# Nanobody substitutions against a Gottesmanbacteria nucleotidyltransferase domain protein

The target is a nucleotidyltransferase domain-containing protein from Candidatus Gottesmanbacteria bacterium.

Target sequence: MLQKIDIDKKVKNKVLNFAKLLEKSGIKADKIILYGSHVKGKAADYSDIDLCVVSSLFARNSDYYFKKIWHLAAEIDTSLEPIPFTQQELVDKYSTLSYEIRKYGVRII

Starting nanobody, numbered sequentially rather than by an antibody scheme: QVQLVESGGGLVQAGGSLRLSCAASGSIDIIIRMGWYRQAPGKQRELVAAIKINGTTKYADSVKGRFTISRDNAKNTVYLQMNSLKPGDTAVYYCNLWNKFGGRYDHYWGQGTQVTVSS

Predicted structure:
């Protein structure tokens, strides 16, 4: 059954601004995928914004990039919760989180 | 494997204070978020407080101003200072850890610690 999920324009704008800040900081995201409550129609305005940020950069120095993207996200909005993925991690069929993102995620970038 | 060891619960009179602690050990690369949930009999488990990797915190409205979450990163330990306790705070309190190890993201839960606030 297809379910239409209307993504809040404010949430979408925050993600777009985050993507711009990432790029200015040397982190070009190949994809940014919204998942969690906002794509399942359960989000309140104050809910955290769960993001999967896909880039080949995250294959190396993962601790550094993890911390860096969370700091950059907080410059946009402290509700942004970005997790860094490589494409290989996104398609990992043994990961419950990857499965959720692939099944229910809404690509913004 | 990750283990969470909770401590600090107990029986306390209304108006009193307790401090909970939760120490995480095992296969941990990155602690994304640690926090406390609580569940009273017949009720759903609810968020009480959480602290995120970037240091930001989140509190349930019912505990704002009375509870303070803090973290000791060197010990992978989170603390919940609970002041001005009310009978309505009576619940089992569960530590939660959102962890990355290798390429995997998992949530872990403590066994729970009872907090009982008497009138």
């Amino acid at each position: 059954m297809l379910q239409k999920i209307d993504i809040d324009k404010k949430v979408k704008n925050k993600v777009l601004n985050f993507a711009k800040l990432l790029e200015k900081s040397g982190i070009k995201a190949d994809k940014i995928i919204l998942y969690g409550s906002h794509v399942k129609g359960k989000a309140a305005d104050y809910s955290d914004i769960d993001l999967c940020v896909v880039s080949s950069l995250f294959a190396r120095n993962s601790d550094y990039y993890f911390k860096k993207i969370w700091h950059l996200a907080a410059e946009i909005d402290t509700s942004l919760e970005p997790i860094p993925f490589t494409q290989q991690e996104l398609v990992d069929k043994y990961s419950t989180l990857s499965y959720e993102i692939r099944k229910y995620g809404v690509r913004i970038i | 494997q990750v283990q969470l060891v909770e401590s600090g619960g107990g029986l306390v009179q209304a108006g009193g204070s307790l401090r909970l602690s939760c120490a995480a050990s095992g296969s941990i690369d990155i602690i994304i978020r640690m926090g406390w949930y609580r569940q009273a009999p017949g009720k759903q488990r609810e968020l009480v407080a959480a602290i995120k990797i970037n240091g930001t915190t989140k509190y349930a409205d019912s505990v704002k101003g009375r509870f303070t979450i803090s973290r000791d990163n060197a010990k992978n330990t989170v603390y919940l200072q609970m002041n001005s306790l009310k009978p309505g705070d009576t619940a089992v309190y569960y530590c939660n850890l959102w962890n990355k190890f290798g390429g995997r993201y998992d949530h872990y839960w403590g066994q729970g610690t009872q907090v009982t606030v008497s009138s």

Every structure and binding outcome described here is a computational prediction, not a measurement.

## I30P + Y105W

The I30P + Y105W mutant ranks far worse than the starting design, which remains the incumbent. Before the change, binder I30 in CDR1 rests against target D63 and F66. Binder Y105 in CDR3 lies against target F66, I83, F85 and L97 and hydrogen-bonds to the backbone of P84.

The mutant cannot be placed reliably on the target. Proline may distort CDR1, or tryptophan may be too bulky, but their effects cannot be separated.

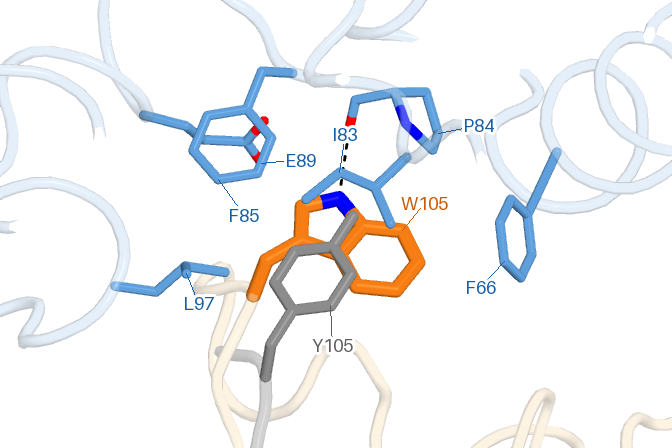
Y105W near target F66, I83, P84, F85, E89 and L97, with the old side chain gray, the new one orange and target residues blue. Throughout, dashed lines are the polar contacts of just the one model drawn; a bond that most other predictions lack is treated as absent in the text.

## I30E + K58N

Combining I30E + K58N is predicted to be severely damaging. In the incumbent, binder I30 touches target D63 and F66, while K58 in CDR2 forms a salt bridge with target D48. The pair puts an acid beside one target aspartate and removes the positive charge facing another. Either could be costly, though no dependable model of the complex emerges to show which. Neither substitution is kept.

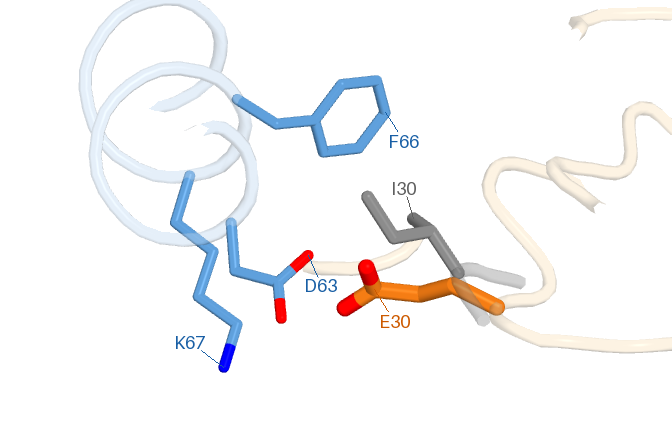
I30E shown with target D63, F66 and K67.

## Y105F

Y105F is predicted to be tolerated, ranking about level with the incumbent. Phenylalanine retains the contacts with target F66, I83, F85 and L97 but lacks the hydroxyl that bonds to the P84 backbone. This suggests that covering the hydrophobic patch with a ring matters more than the hydrogen bond. The incumbent keeps Y105.

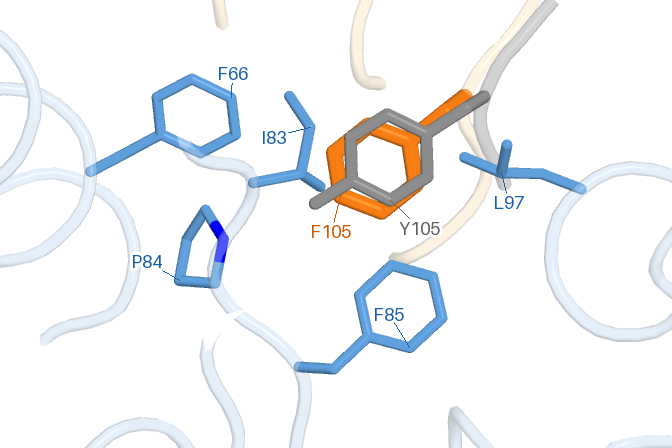
Y105F among target F66, I83, P84, F85 and L97.

## R104Y

Predicted affinity is essentially unchanged by R104Y, and the substitution is not adopted. The CDR3 arginine has no persistent contact with the target, whereas tyrosine hydrogen-bonds to target D92 and leans on S95. The added contacts bring no clear benefit, perhaps because polar groups here are about as well satisfied by water.

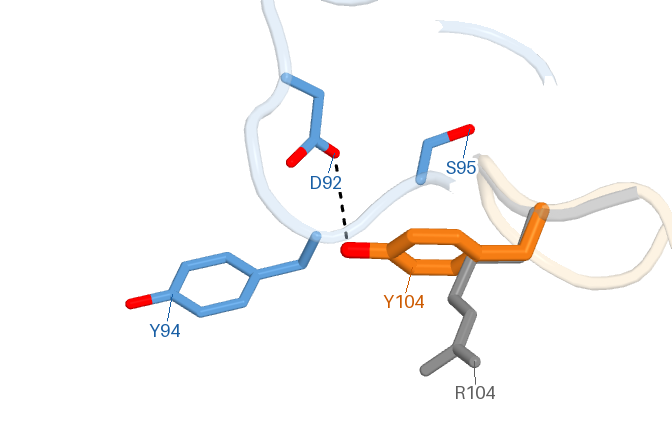
R104Y beside target D92, Y94 and S95.

## N54Q

The N54Q mutant ranks better and becomes the incumbent. Asparagine at this CDR2 position only grazes target W70 and A74. Glutamine, one methylene longer, settles against target H71 and A74, and binder W98 in CDR3 gains contact with target W70. The extra reach plausibly lets the same neutral amide fit this target helix more closely.

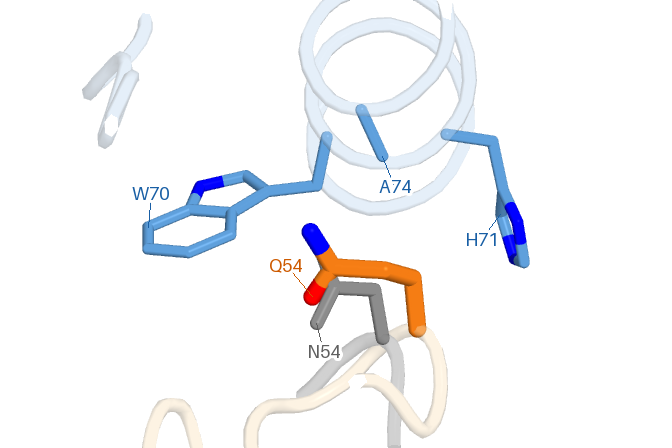
N54Q alongside target W70, H71 and A74.

## K52H + K58H

K52H + K58H is predicted to weaken binding greatly, so both CDR2 lysines stay. Binder K52 forms salt bridges with target D48 and E81, lies along W70 and hydrogen-bonds to the T78 backbone. Binder K58 pairs with target D48 and bonds to the backbone of Y46.

The mutant has no trustworthy bound arrangement. Histidine is shorter and mostly uncharged at neutral pH, so it probably serves this acidic patch poorly, although the share due to each position is unknown.

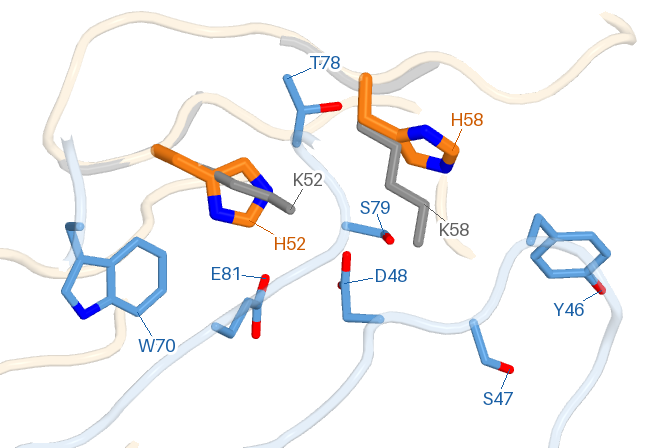
K52H + K58H laid onto the earlier design's pose, with target Y46, S47, D48, W70, T78, S79 and E81.

## Q54Y

With Q54Y, predicted affinity is lower, and the incumbent retains glutamine. Where Q54 meets target H71 and A74, tyrosine contacts W70 and H71 and hydrogen-bonds to the K67 backbone.

Elsewhere, binder I30 reaches target K67 and binder K100 bonds to target S62, but binder K52 loses target W70 and binder D29 approaches the like-charged target D63. The large ring may shift the interface at a cost that its new contacts do not repay.

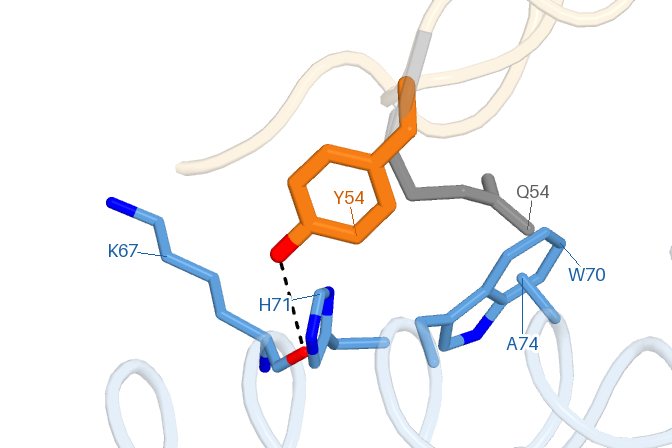
Q54Y with target K67, W70, H71 and A74.

## G103R

G103R is predicted to be advantageous and joins N54Q in the incumbent. The CDR3 glycine makes no lasting target contact. Arginine extends along target E89, forms a salt bridge with it and hydrogen-bonds to the backbone of F58, apparently giving the loop a new anchor.

Binder I30 also gains target K67, binder K100 bonds to target S62, and binder D29 nears target D63. Those same shifts accompany the poorer Q54Y mutant, so the arginine's own contacts are the likelier explanation.

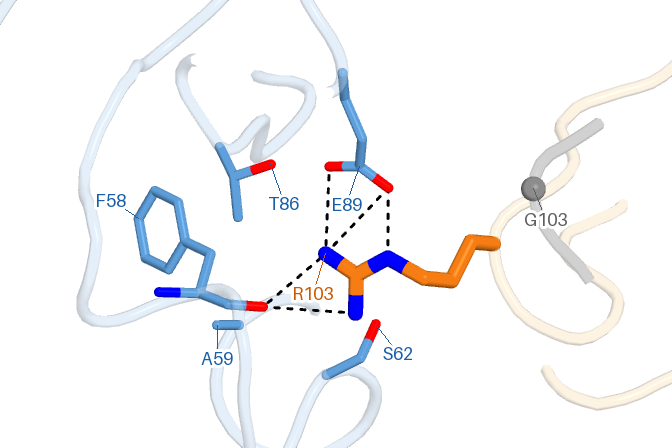
G103R near target F58, A59, S62, T86 and E89.

## Q54D + R103G

The Q54D + R103G mutant ranks far worse and is set aside. Binder position 54 trades target A74 for W70. Glycine at 103 gives up the bond to target F58 and the salt bridge with E89, which it now scarcely reaches.

Binder K100 and R104 find salt bridges with target E89 and D92, respectively, while binder I30 slides from target D63 and K67 to S62. Losing the arginine probably hurts, given its earlier benefit, but the aspartate's effect is not isolated.

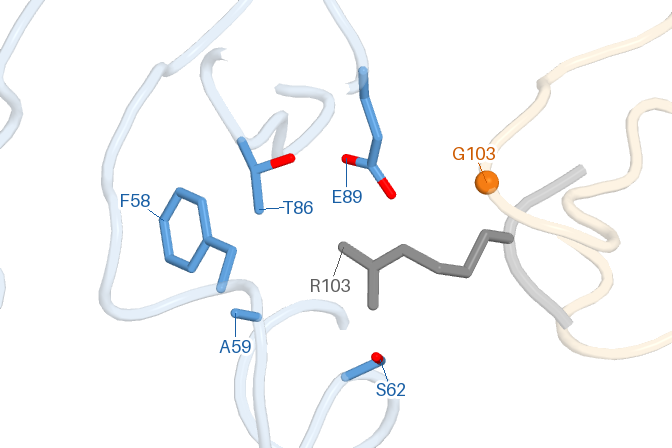
R103G with target F58, A59, S62, T86 and E89.

## I30E

On its own, I30E is predicted to weaken binding sharply, and the incumbent stands. Isoleucine contacts target D63, F66 and K67; glutamate keeps F66 and forms a salt bridge with K67. Among other shifts, binder Q54 moves from target A74 to W70, and binder W98 loses target W70.

The new salt bridge is evidently insufficient. A carboxylate beside the target's F66 ring and acidic D63 is probably a poor replacement for a nonpolar side chain.

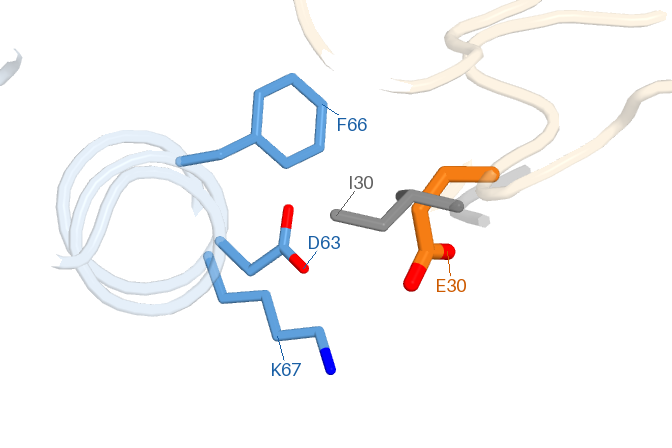
I30E next to target D63, F66 and K67.

## Y105G

Predicted affinity is much lower for Y105G, which is not kept. In the incumbent, tyrosine covers target F66 and I83, whereas glycine holds no stable contact. Binder R104 moves in against target I83 and F85 and bonds to the P84 backbone, yet binder I30 and I53 both lose target F66.

Taken with the tolerated Y105F, this suggests that the ring helps seat the other loops around F66. Glycine's flexibility may add to the penalty.

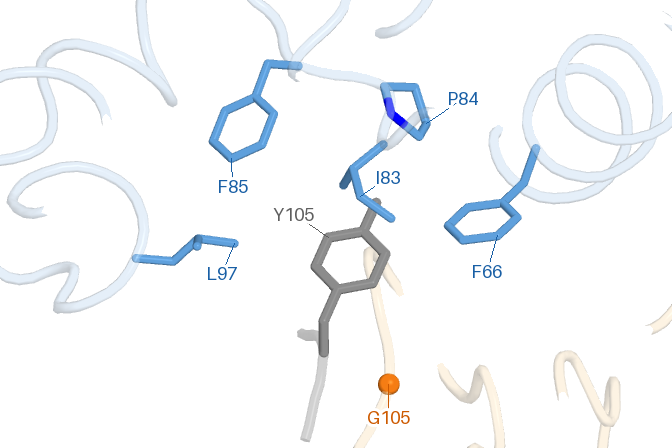
Y105G shown with target F66, I83, P84, F85 and L97.

## K100Y

K100Y ranks about the same as the incumbent, which keeps its lysine. That CDR3 residue hydrogen-bonds to target S62, forms a salt bridge with D63 and touches F66. Tyrosine preserves only the F66 contact.

Binder D29 also moves away from target D63, while binder I30 loses target K67 and binder W98 loses target E81. Reduced repulsion may offset the losses, or the lysine's polar contacts may simply contribute little.

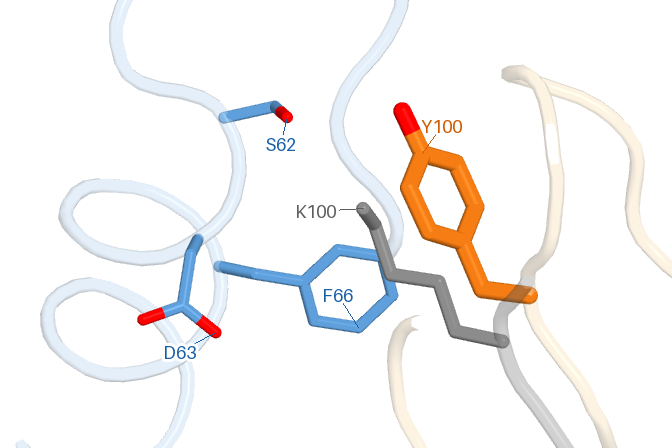
K100Y beside target S62, D63 and F66.

## D29Y + R33H

The CDR1 pair D29Y + R33H is predicted to be highly damaging and is not carried forward. Tyrosine at binder position 29 replaces a like-charge approach to target D63 with ordinary packing, which looks harmless. Histidine at 33, however, only brushes target E81, where arginine forms salt bridges with D48 and E81. That lost charge pairing is the more obvious suspect, but this mutant does not separate the substitutions.

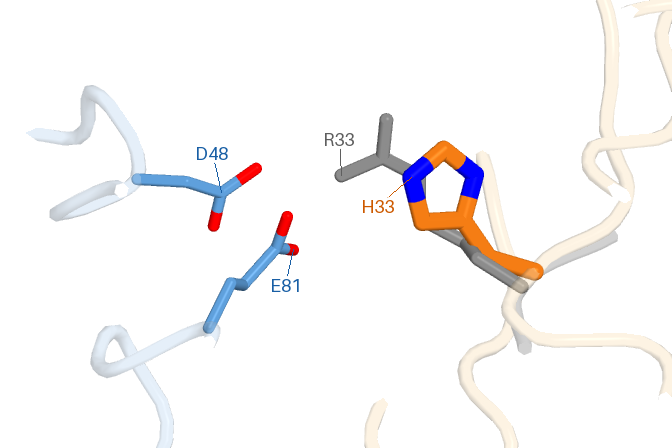
R33H with target D48 and E81.

## I30L + T56S

I30L + T56S is predicted to strengthen binding, and both substitutions enter the incumbent. Leucine in CDR1 meets target D63, F66 and K67 just as isoleucine does, and serine in CDR2 keeps threonine's contact with target T78. Binder K100 gains packing against target S62.

These nearly identical contacts do not explain the gain. Both changes remove a beta branch, which might ease the fit of the loops, but neither can be credited alone.

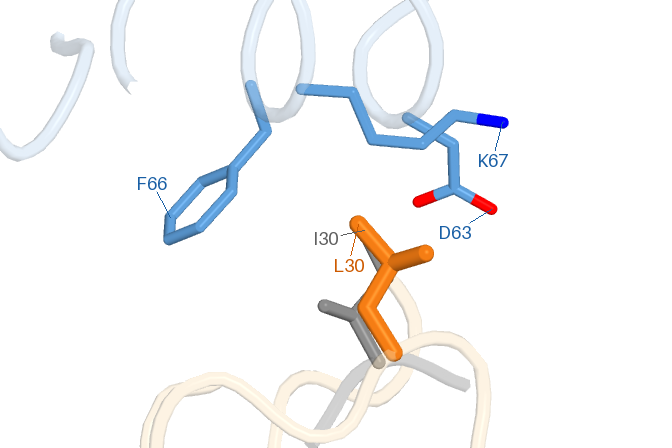
I30L against target D63, F66 and K67.

## R33N

The R33N mutant ranks worse, so arginine stays. Short, neutral asparagine makes only glancing contact with target W70 and E81, and the salt bridges to D48 and E81 disappear. Binder R103 gains contact with target A59, while binder K100 loses its packing against target S62. With position 33 changed alone, the result supports the inference that the acidic patch favors a long, positive side chain here.

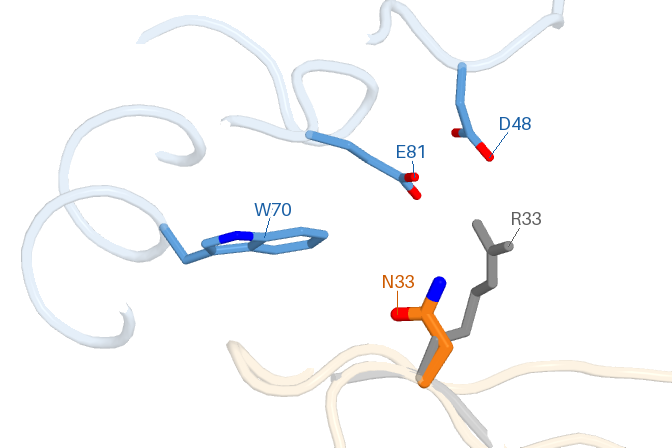
R33N near target D48, W70 and E81.

## I53K

Predicted affinity is far lower with I53K, leaving the incumbent in place. The CDR2 isoleucine sits against target F66 and W70, whereas lysine hardly reaches F66. Binder L30 loses target D63 and K67, although binder Y105 gains target F85 and L97. Positive charge suits neighboring binder position 52, but position 53 faces aromatic rings and probably needs a compact, nonpolar shape.

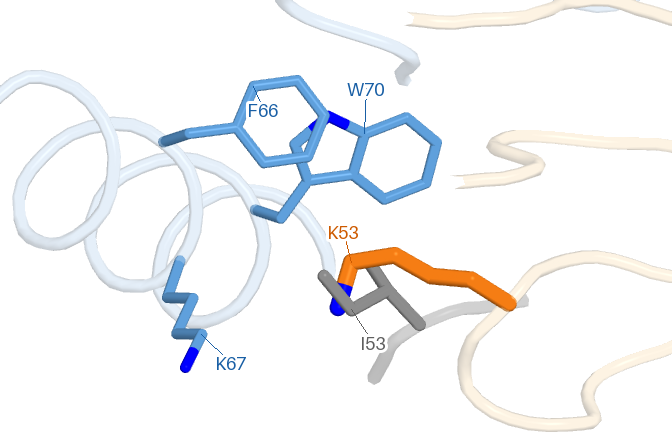
I53K alongside target F66, K67 and W70.

## G102D

G102D is predicted to be tolerated, with no clear change in rank, and is not adopted. Glycine and aspartate alike only skim target S62. This CDR3 position seems peripheral enough to accept an acid without gaining anything from it.

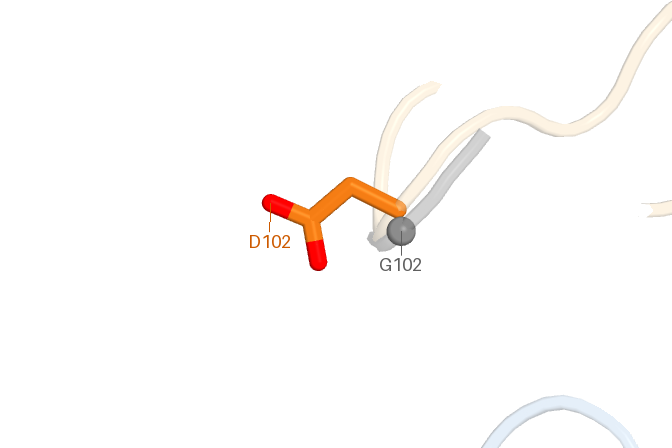
G102D, with no target residue close enough to be drawn.

## N54Q + G103R + I30L + T56S

The best design overall carries these four substitutions. It ranks far better than the starting nanobody, and its interface is predicted with confidence.

Final sequence: QVQLVESGGGLVQAGGSLRLSCAASGSIDLIIRMGWYRQAPGKQRELVAAIKIQGSTKYADSVKGRFTISRDNAKNTVYLQMNSLKPGDTAVYYCNLWNKFGRRYDHYWGQGTQVTVSS

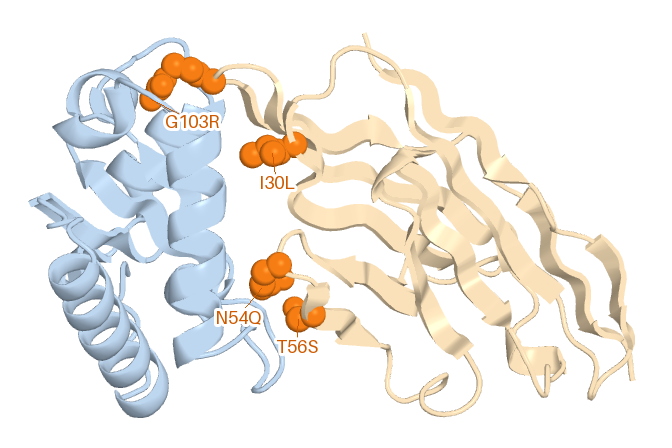
The whole final complex, with the target pale blue, the binder pale orange and side chains that differ from the start as orange spheres.

## What the predictions favor

The predictions favor nonpolar cover over target F66, W70 and I83, supplied by binder L30, I32, I53, W98 and Y105. Aliphatic side chains suit positions 30 and 53, and either tyrosine or phenylalanine serves at 105. The roles of I32 and W98 rest on modelled contacts alone.

Long, positive side chains are favored opposite target acids: binder R33, K52 and K58 at the patch formed by target D48 and E81, and binder R103 at target E89. The lysines at 52 and 58 are tested only in combined mutants. Glutamine is the preferred residue among those tried at binder position 54, and serine at 56 is favored in company with L30. Binder positions 100, 102 and 104 each accept the alternative tried.

The predictions argue against glutamate at binder position 30, lysine at 53, tyrosine at 54, removing the ring at 105, and shortening or neutralizing the basic residues facing target D48 and E81. An added hydrogen bond or salt bridge does not by itself raise predicted affinity, and appears most useful where it leaves the hydrophobic packing intact.